The target was a Ferritin/DPS domain-containing protein from Bacillaceae, and the sequence used may be only one domain of it: MQNQHLVDFLNQQIANVSVLHVKLQRYHWYAKGPYGYVIEQYTEDLHEQLDDIKKCLGKRVLAIGGRPIAVMSKFLQEATIKEAEADDEDYEVVKTMRHDYSQLAQEIKITGIPLAKRQEDDATAGLLVDILGKLEYEAIRLSKYLIDADR
The starting binder, a 77-residue minibinder and the first parent, was: NKDGYVSVEEFVKYVMKYLKKKGYDESDKYLMKMVKWYLKSVESAHEEDQGLITKEEFKEYVKSIKQIVKMYEEANQ
Every structure and every binding outcome described here was computed, not measured, and any of them could be mistaken.

By the model's reckoning, the variant carrying W37->L, A45->E and Q67->Y was a weaker binder than the parent. W37, on binder helix 2, had packed against target D8, F9 and Q12; L37 kept F9 and Q12 but lost D8. E45, on the same helix, stayed against target R118 and formed a salt bridge with it, as opposite charges can. On helix 3, Y67 packed against target I110, which Q67 had only grazed. Binder M34 also gained target E107, while S41 lost its side-chain hydrogen bond to R118. This mixture of gains and losses does not clearly explain the result. The parent was kept.

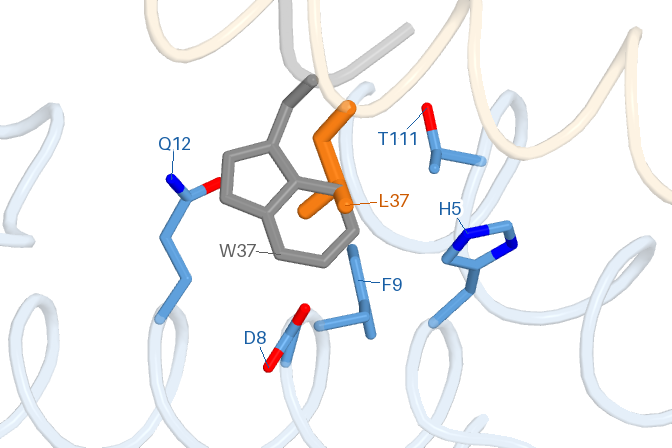
Close-up of W37->L near target H5, D8, F9, Q12 and T111, with the old side chain in gray, the new one in orange and the target's residues in blue. Here and below, any dashes link polar atoms that lie close in one sampled model; a bond that most other predictions lack is treated as absent in the text.

The next variant combined M34->Q, Y38->R and A45->R, all on helix 2, and was predicted to bind the target far more loosely. In the parent, M34 packed against target T80 and Q103, Y38 against I110, and A45 against R118. The model could not place the altered side chains reliably, so their new contacts cannot be read. One likely problem was charge, since R45 would have brought a second positive group close to target R118. The three mutations were not separated, and the parent remained in place.

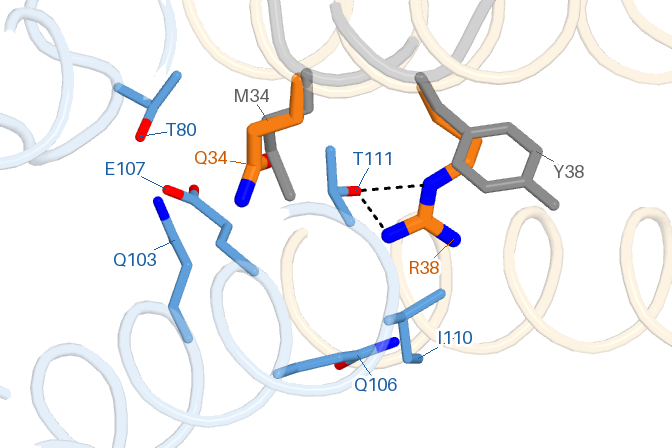
Close-up of M34->Q and Y38->R near target T80, Q103, Q106, E107, I110 and T111.

Y30->L and E47->R were tried together, and probably left the binder holding the target far less tightly. Y30, on helix 2, had packed against target T80 and K82, while E47, in the loop after that helix, had hydrogen-bonded to target H5. Neither replacement was given a dependable position. Leucine lacks tyrosine's aromatic ring, which may have mattered beside T80 and K82, but the simultaneous change at 47 prevents a firm assignment. The parent did not change.

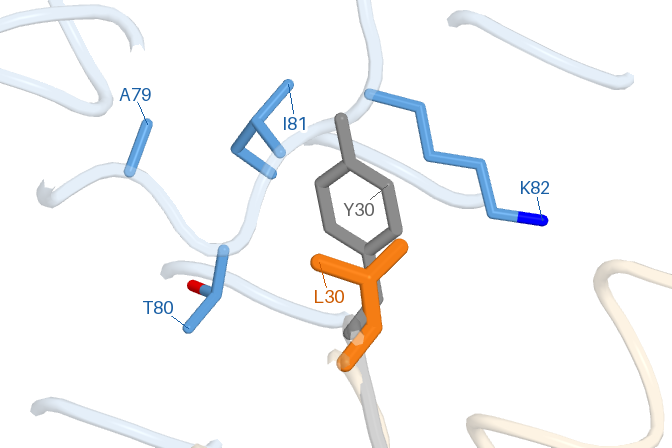
Close-up of Y30->L near target A79, T80, I81 and K82.

Within the binding region, the set S44->D, A45->R and E47->M strongly disfavored binding in the prediction. D44 packed against target L115, whereas S44 had packed against H5. R45 hydrogen-bonded to the backbone of target I110, and its own backbone bonded to R118. M47 kept no lasting contact, so E47's bond to H5 disappeared, and S41 lost both its backbone and side-chain bonds to R118. The like charges of R45 and target R118 may have contributed to the loss. The variant was set aside.

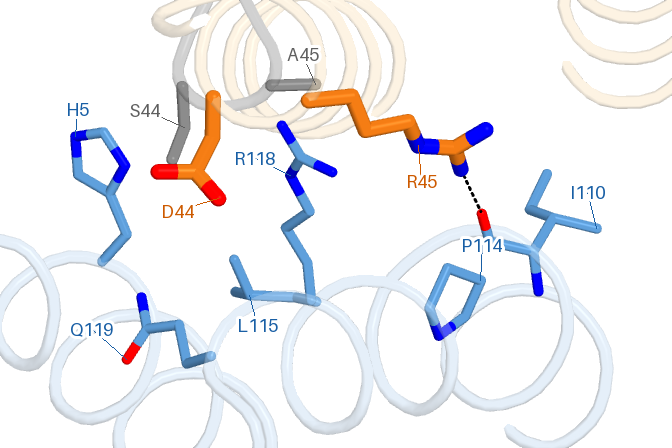
Close-up of S44->D and A45->R near target H5, I110, P114, L115, R118 and Q119.

For M34->I, S41->L and M71->L, relative to the parent, predicted binding deteriorated. I34 still packed against target T80 and Q103 and added E107. On helix 3, L71 kept every contact of M71: a backbone hydrogen bond to target H99 and packing against H99, S102, Q103 and Q106. The clearest change was at 41, on helix 2, where both bonds to R118 gave way to packing against T111, P114 and L115. Leucine is much larger than serine, and that bulk may have fitted poorly. The parent was retained.

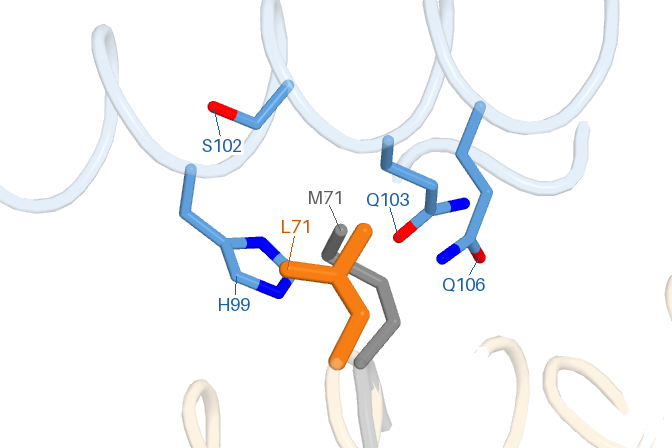
Close-up of M71->L near target H99, S102, Q103 and Q106.

By the model's reckoning, the variant with S41->I, S44->Q and E47->I was a far weaker binder than the parent. The original residues had bonded to target R118 (S41), packed against H5 (S44) and hydrogen-bonded to H5 (E47). No reliable arrangement emerged for the replacements. Isoleucine cannot form a side-chain hydrogen bond, so polar pairing was probably lost at both 41 and 47, though the separate contributions are unknown. The parent again stood.

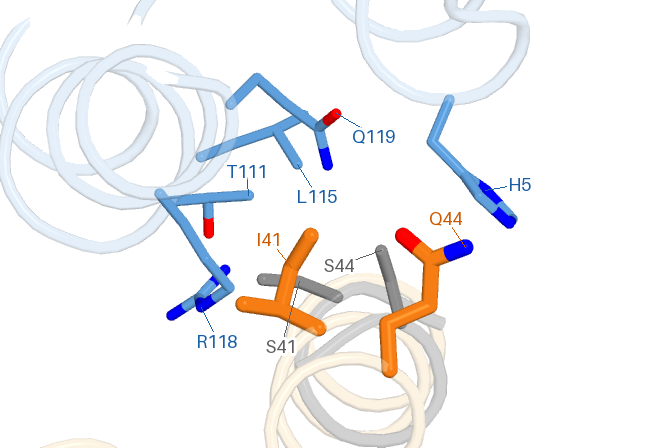
Close-up of S41->I and S44->Q near target H5, T111, L115, R118 and Q119.

The variant with K40->R, S44->N and M71->A was predicted to bind the target more loosely. K40, on helix 2, had packed against target H5, but R40 made no lasting contact. N44 stayed against H5 and gained a hydrogen bond to R118. A71 preserved the backbone bond to H99 but lost all of methionine's packing against H99, S102, Q103 and Q106. Alanine's small side chain probably left too little surface there, although the change at 40 could also have contributed. The parent was unchanged.

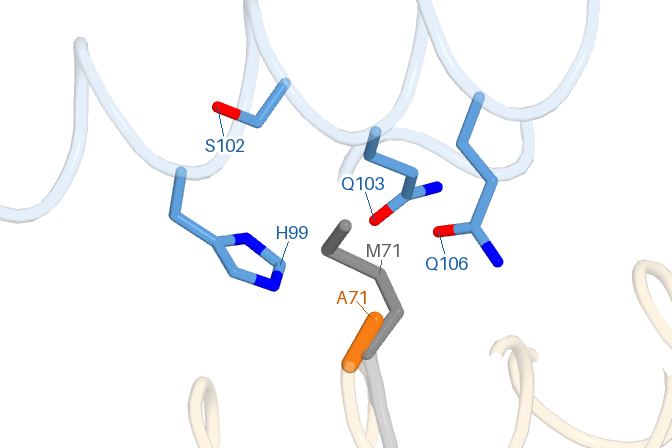
Close-up of M71->A near target H99, S102, Q103 and Q106.

E47->Y and I68->A, taken together, probably left the binder gripping the target far less tightly. The loop residue E47 had hydrogen-bonded to target H5, and I68, on helix 3, had lightly touched Q106. The model settled on no trustworthy position for Y47 or A68. Both the charged group at 47 and much of the nonpolar surface at 68 were removed, and either loss may have mattered. The variant was not carried forward.

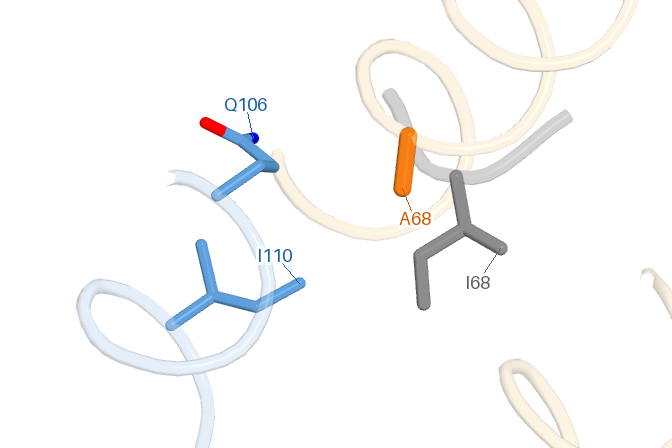
Close-up of I68->A near target Q106 and I110.

Within the binding region, Y38->R, I68->A and A75->I together strongly disfavored binding, according to the prediction. R38 only skimmed target Q106, E107, I110 and T111, where Y38 had packed firmly against I110. A68 had no lasting contact. On helix 3, I75 kept A75's packing against H99 and added K82, while binder K33 gained A79 and W37 gained H5. A charged arginine is a poor partner for nonpolar I110, which may have outweighed these additions. The parent stayed in place.

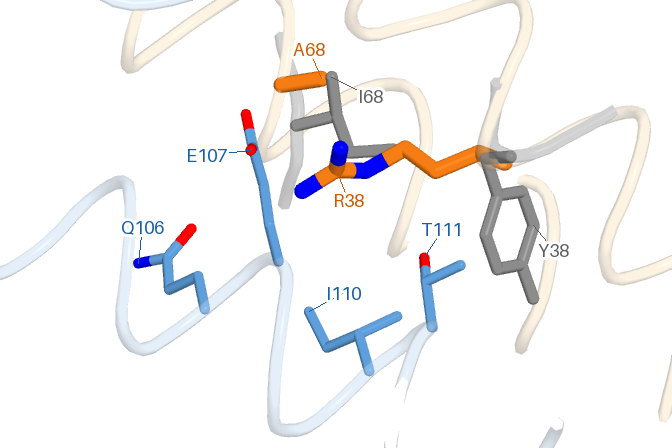
Close-up of Y38->R and I68->A near target Q106, E107, I110 and T111.

For Y38->H and S64->D, relative to the parent, predicted binding deteriorated. H38 made only slight contact with target I110 and T111, in place of tyrosine's packing against I110. On helix 3, D64 packed against I110, which S64 had just brushed. Histidine is smaller and more polar than tyrosine, so it probably covered I110 less well, though the acidic residue at 64 may have added to the problem. The parent was kept.

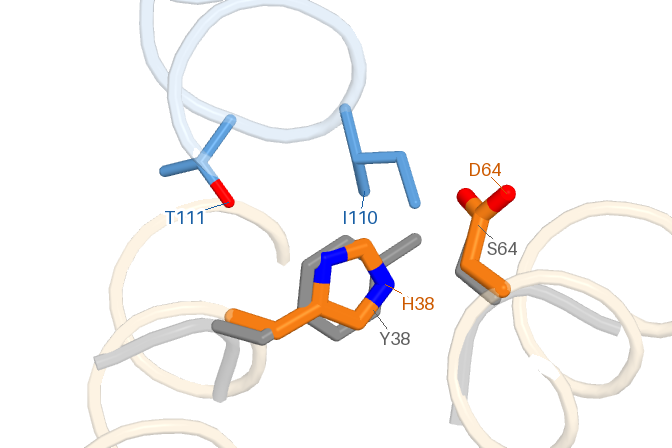
Close-up of Y38->H and S64->D near target I110 and T111.

By the model's reckoning, the variant with K33->R and A75->G was a stronger binder than the parent. K33, on helix 2, had hydrogen-bonded through its side chain to the backbone of target Q77 and A79 and packed against T80. R33 kept those two bonds, added one to the backbone of L76, and packed against Q77. On helix 3, G75 exchanged alanine's packing against H99 for a backbone hydrogen bond to it. Arginine's greater hydrogen-bonding capacity probably helped, but the two mutations were not tested apart. This variant became the new parent.

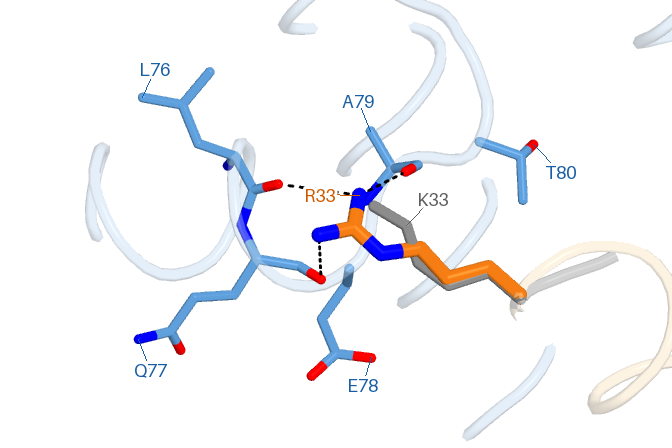
Close-up of K33->R near target L76, Q77, E78, A79 and T80.

Made from that new parent, the variant with R33->Q, A45->L and E47->P was predicted to bind the target far more loosely. Q33 kept only the bond to the backbone of target Q77, losing those to L76 and A79. L45 still packed against R118, and P47 lost the contact with H5. Glutamine is shorter than arginine and uncharged, which probably explains the missing bonds at 33, if not necessarily the whole decline. The parent was retained.

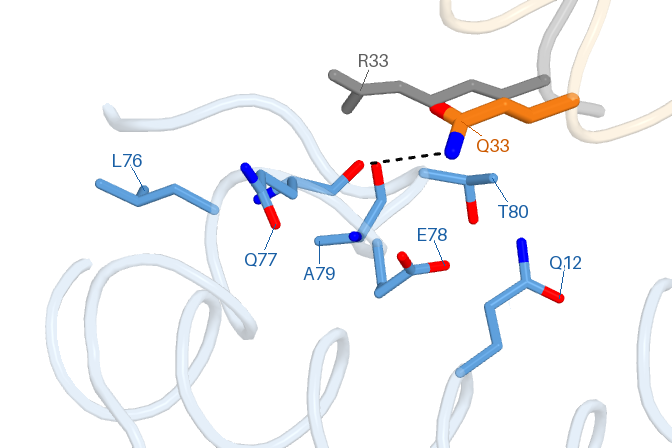
Close-up of R33->Q near target Q12, L76, Q77, E78, A79 and T80.

R33->K, E47->Q and G75->A, combined in one variant, probably left the binder holding the target far less tightly. K33 bonded to the backbone of target Q77 and A79 and packed against T80, but lost L76. A75 returned to packing against H99 without the backbone bond that G75 had made. Q47 had no lasting contact, and S44 lost H5. Lysine offers fewer hydrogen-bonding groups than arginine, a plausible part of the loss. The parent did not change.

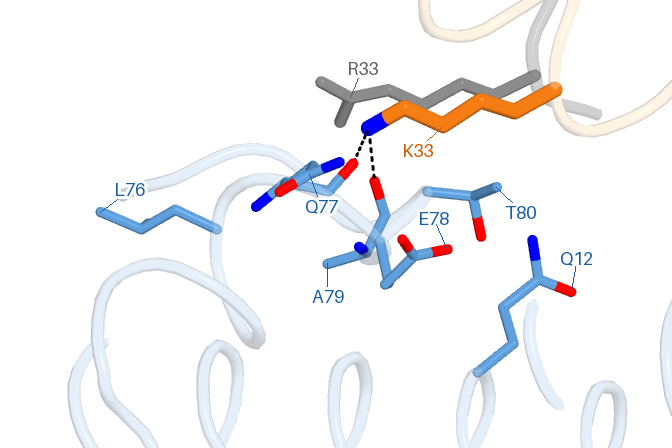
Close-up of R33->K near target Q12, L76, Q77, E78, A79 and T80.

Within the binding region, S64->Y with M71->L strongly disfavored binding in the prediction. Y64 packed against target I110, but binder I68 lost its own packing there. L71 kept the backbone bond to H99 and the packing against H99 and Q106, but not against S102 or Q103. W37 gained a hydrogen bond to Q12, and S44 lost H5. Tyrosine is far bulkier than serine and may have crowded I68 away from I110. The variant was set aside.

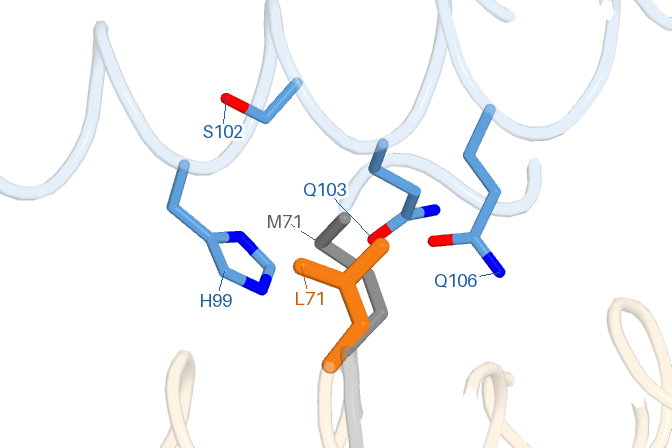
Close-up of M71->L near target H99, S102, Q103 and Q106.

For A45->E and E74->Y, relative to the parent, predicted binding deteriorated sharply. E45 packed against target R118, as A45 had, this time without a salt bridge. On helix 3, Y74 hydrogen-bonded to R98 and packed against H99, which E74 had scarcely reached. The listed contacts improved if anything, so they do not explain the decline. The parent remained.

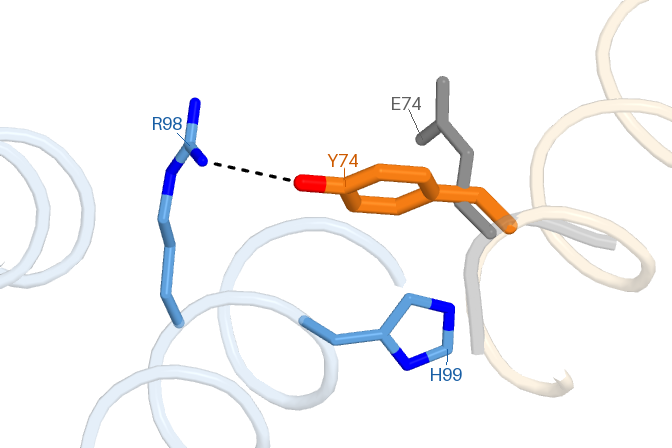
Close-up of E74->Y near target R98 and H99.

By the model's reckoning, the variant with Y30->H, W37->A and Q67->E was a stronger binder than the parent. H30 kept tyrosine's packing against target T80 and K82, and is likewise aromatic. A37 merely grazed Q12 and T111, giving up tryptophan's packing against D8 and Q12. On helix 3, the backbone of E67 hydrogen-bonded to Q106. S44 and E47 both lost their contacts with H5. More contacts vanished than appeared, so the source of the predicted gain is unclear. This variant became the parent.

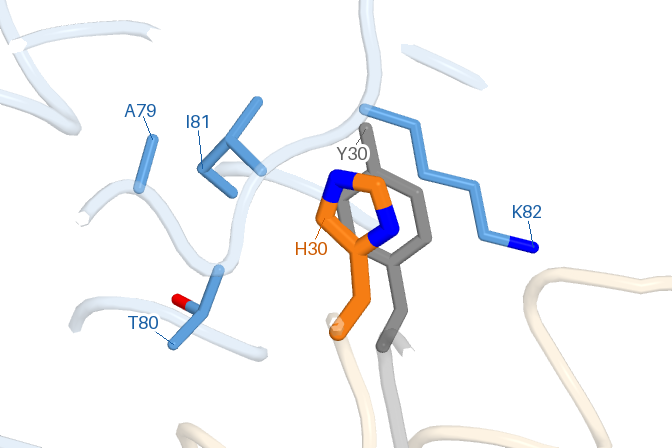
Close-up of Y30->H near target A79, T80, I81 and K82.

With K40->N, S41->A and M71->I, the variant was predicted to bind the target about as well as the parent. N40 packed against target H5, which K40 had only brushed. A41 lost both bonds to R118 and packed against L115. I71 kept the backbone bond to H99 and packing against H99 and Q103. Binder M34 gained E107, Y38 gained T111, and E67 exchanged its backbone bond to Q106 for packing against I110. These gains and losses may have roughly cancelled. The parent was kept.

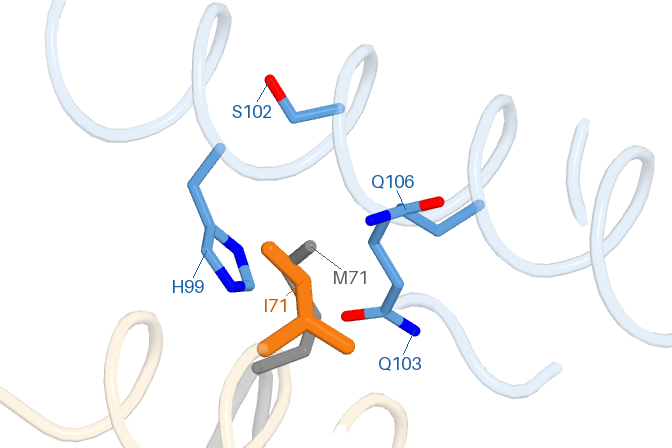
Close-up of M71->I near target H99, S102, Q103 and Q106.

D28->Q and H46->A, introduced together, probably left the binder holding the target about as tightly as before. D28 sits in a loop and H46 on helix 2. Neither original residue made a lasting contact with the target, and neither replacement gained one, which is consistent with the lack of any clear predicted effect. The parent stood.

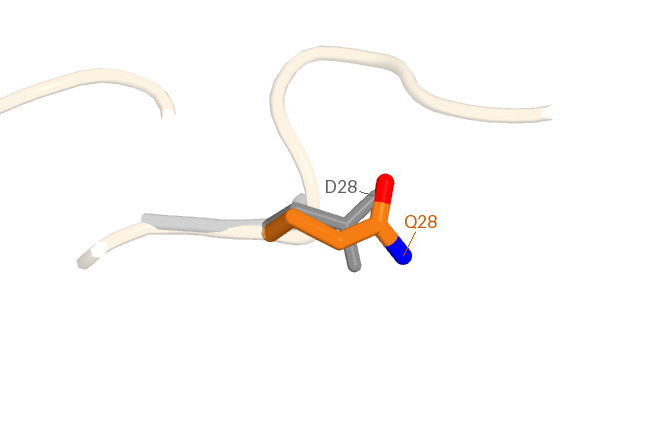
Close-up of D28->Q, with no target residue close enough to be drawn.

The best design was therefore the parent carrying Y30->H, K33->R, W37->A, Q67->E and A75->G, with a confidently modelled interface and predicted binding far stronger than the start's: NKDGYVSVEEFVKYVMKYLKKKGYDESDKHLMRMVKAYLKSVESAHEEDQGLITKEEFKEYVKSIKEIVKMYEEGNQ

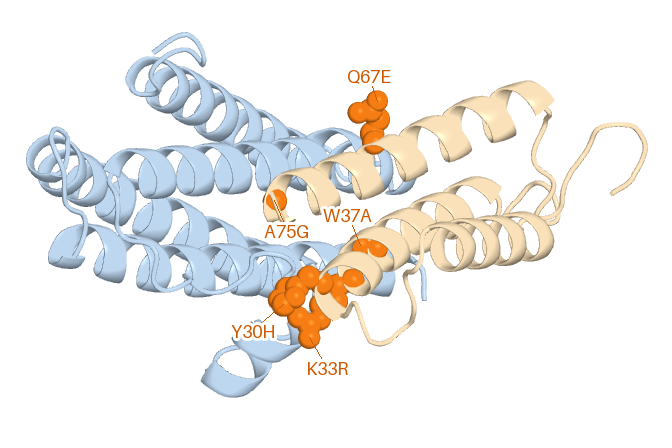
The whole final complex, with the target in pale blue, the binder in pale orange and the side chains that differ from the start as orange spheres.

Taken together, the predictions favor a binder that meets this target with helices 2 and 3. Position 33 wants a long, hydrogen-bonding side chain, preferably arginine, to reach the backbone of target L76, Q77 and A79; replacing that arginine with glutamine or lysine came in variants predicted to be far weaker. Position 30 seems to want an aromatic residue against T80 and K82, and position 38 a tyrosine against I110, where arginine and histidine fared poorly. Methionine suits position 71, beside H99, S102, Q103 and Q106; isoleucine was tolerated, while alanine and leucine came with predicted losses. Methionine at 34 and isoleucine at 68 are also best kept.

Near target R118, small residues look safest. Serine or alanine served at 41, whereas leucine and isoleucine did not. Alanine at 45 outlasted glutamate, arginine and leucine, so even a salt bridge there was no guarantee of a better predicted outcome. Glutamate at 67 and glycine at 75 accompanied predicted gains, but neither was tested alone. Tryptophan at 37 proved dispensable in the company of other mutations. Position 47 is ambiguous: every replacement of its glutamate fell in a variant predicted to be far weaker, yet the best design no longer used that residue's bond to H5. The main things to avoid are arginine facing I110 or R118, bulk at 41, and loss of the hydrogen bonds made by R33. Because most mutations were tested in groups, these preferences remain provisional.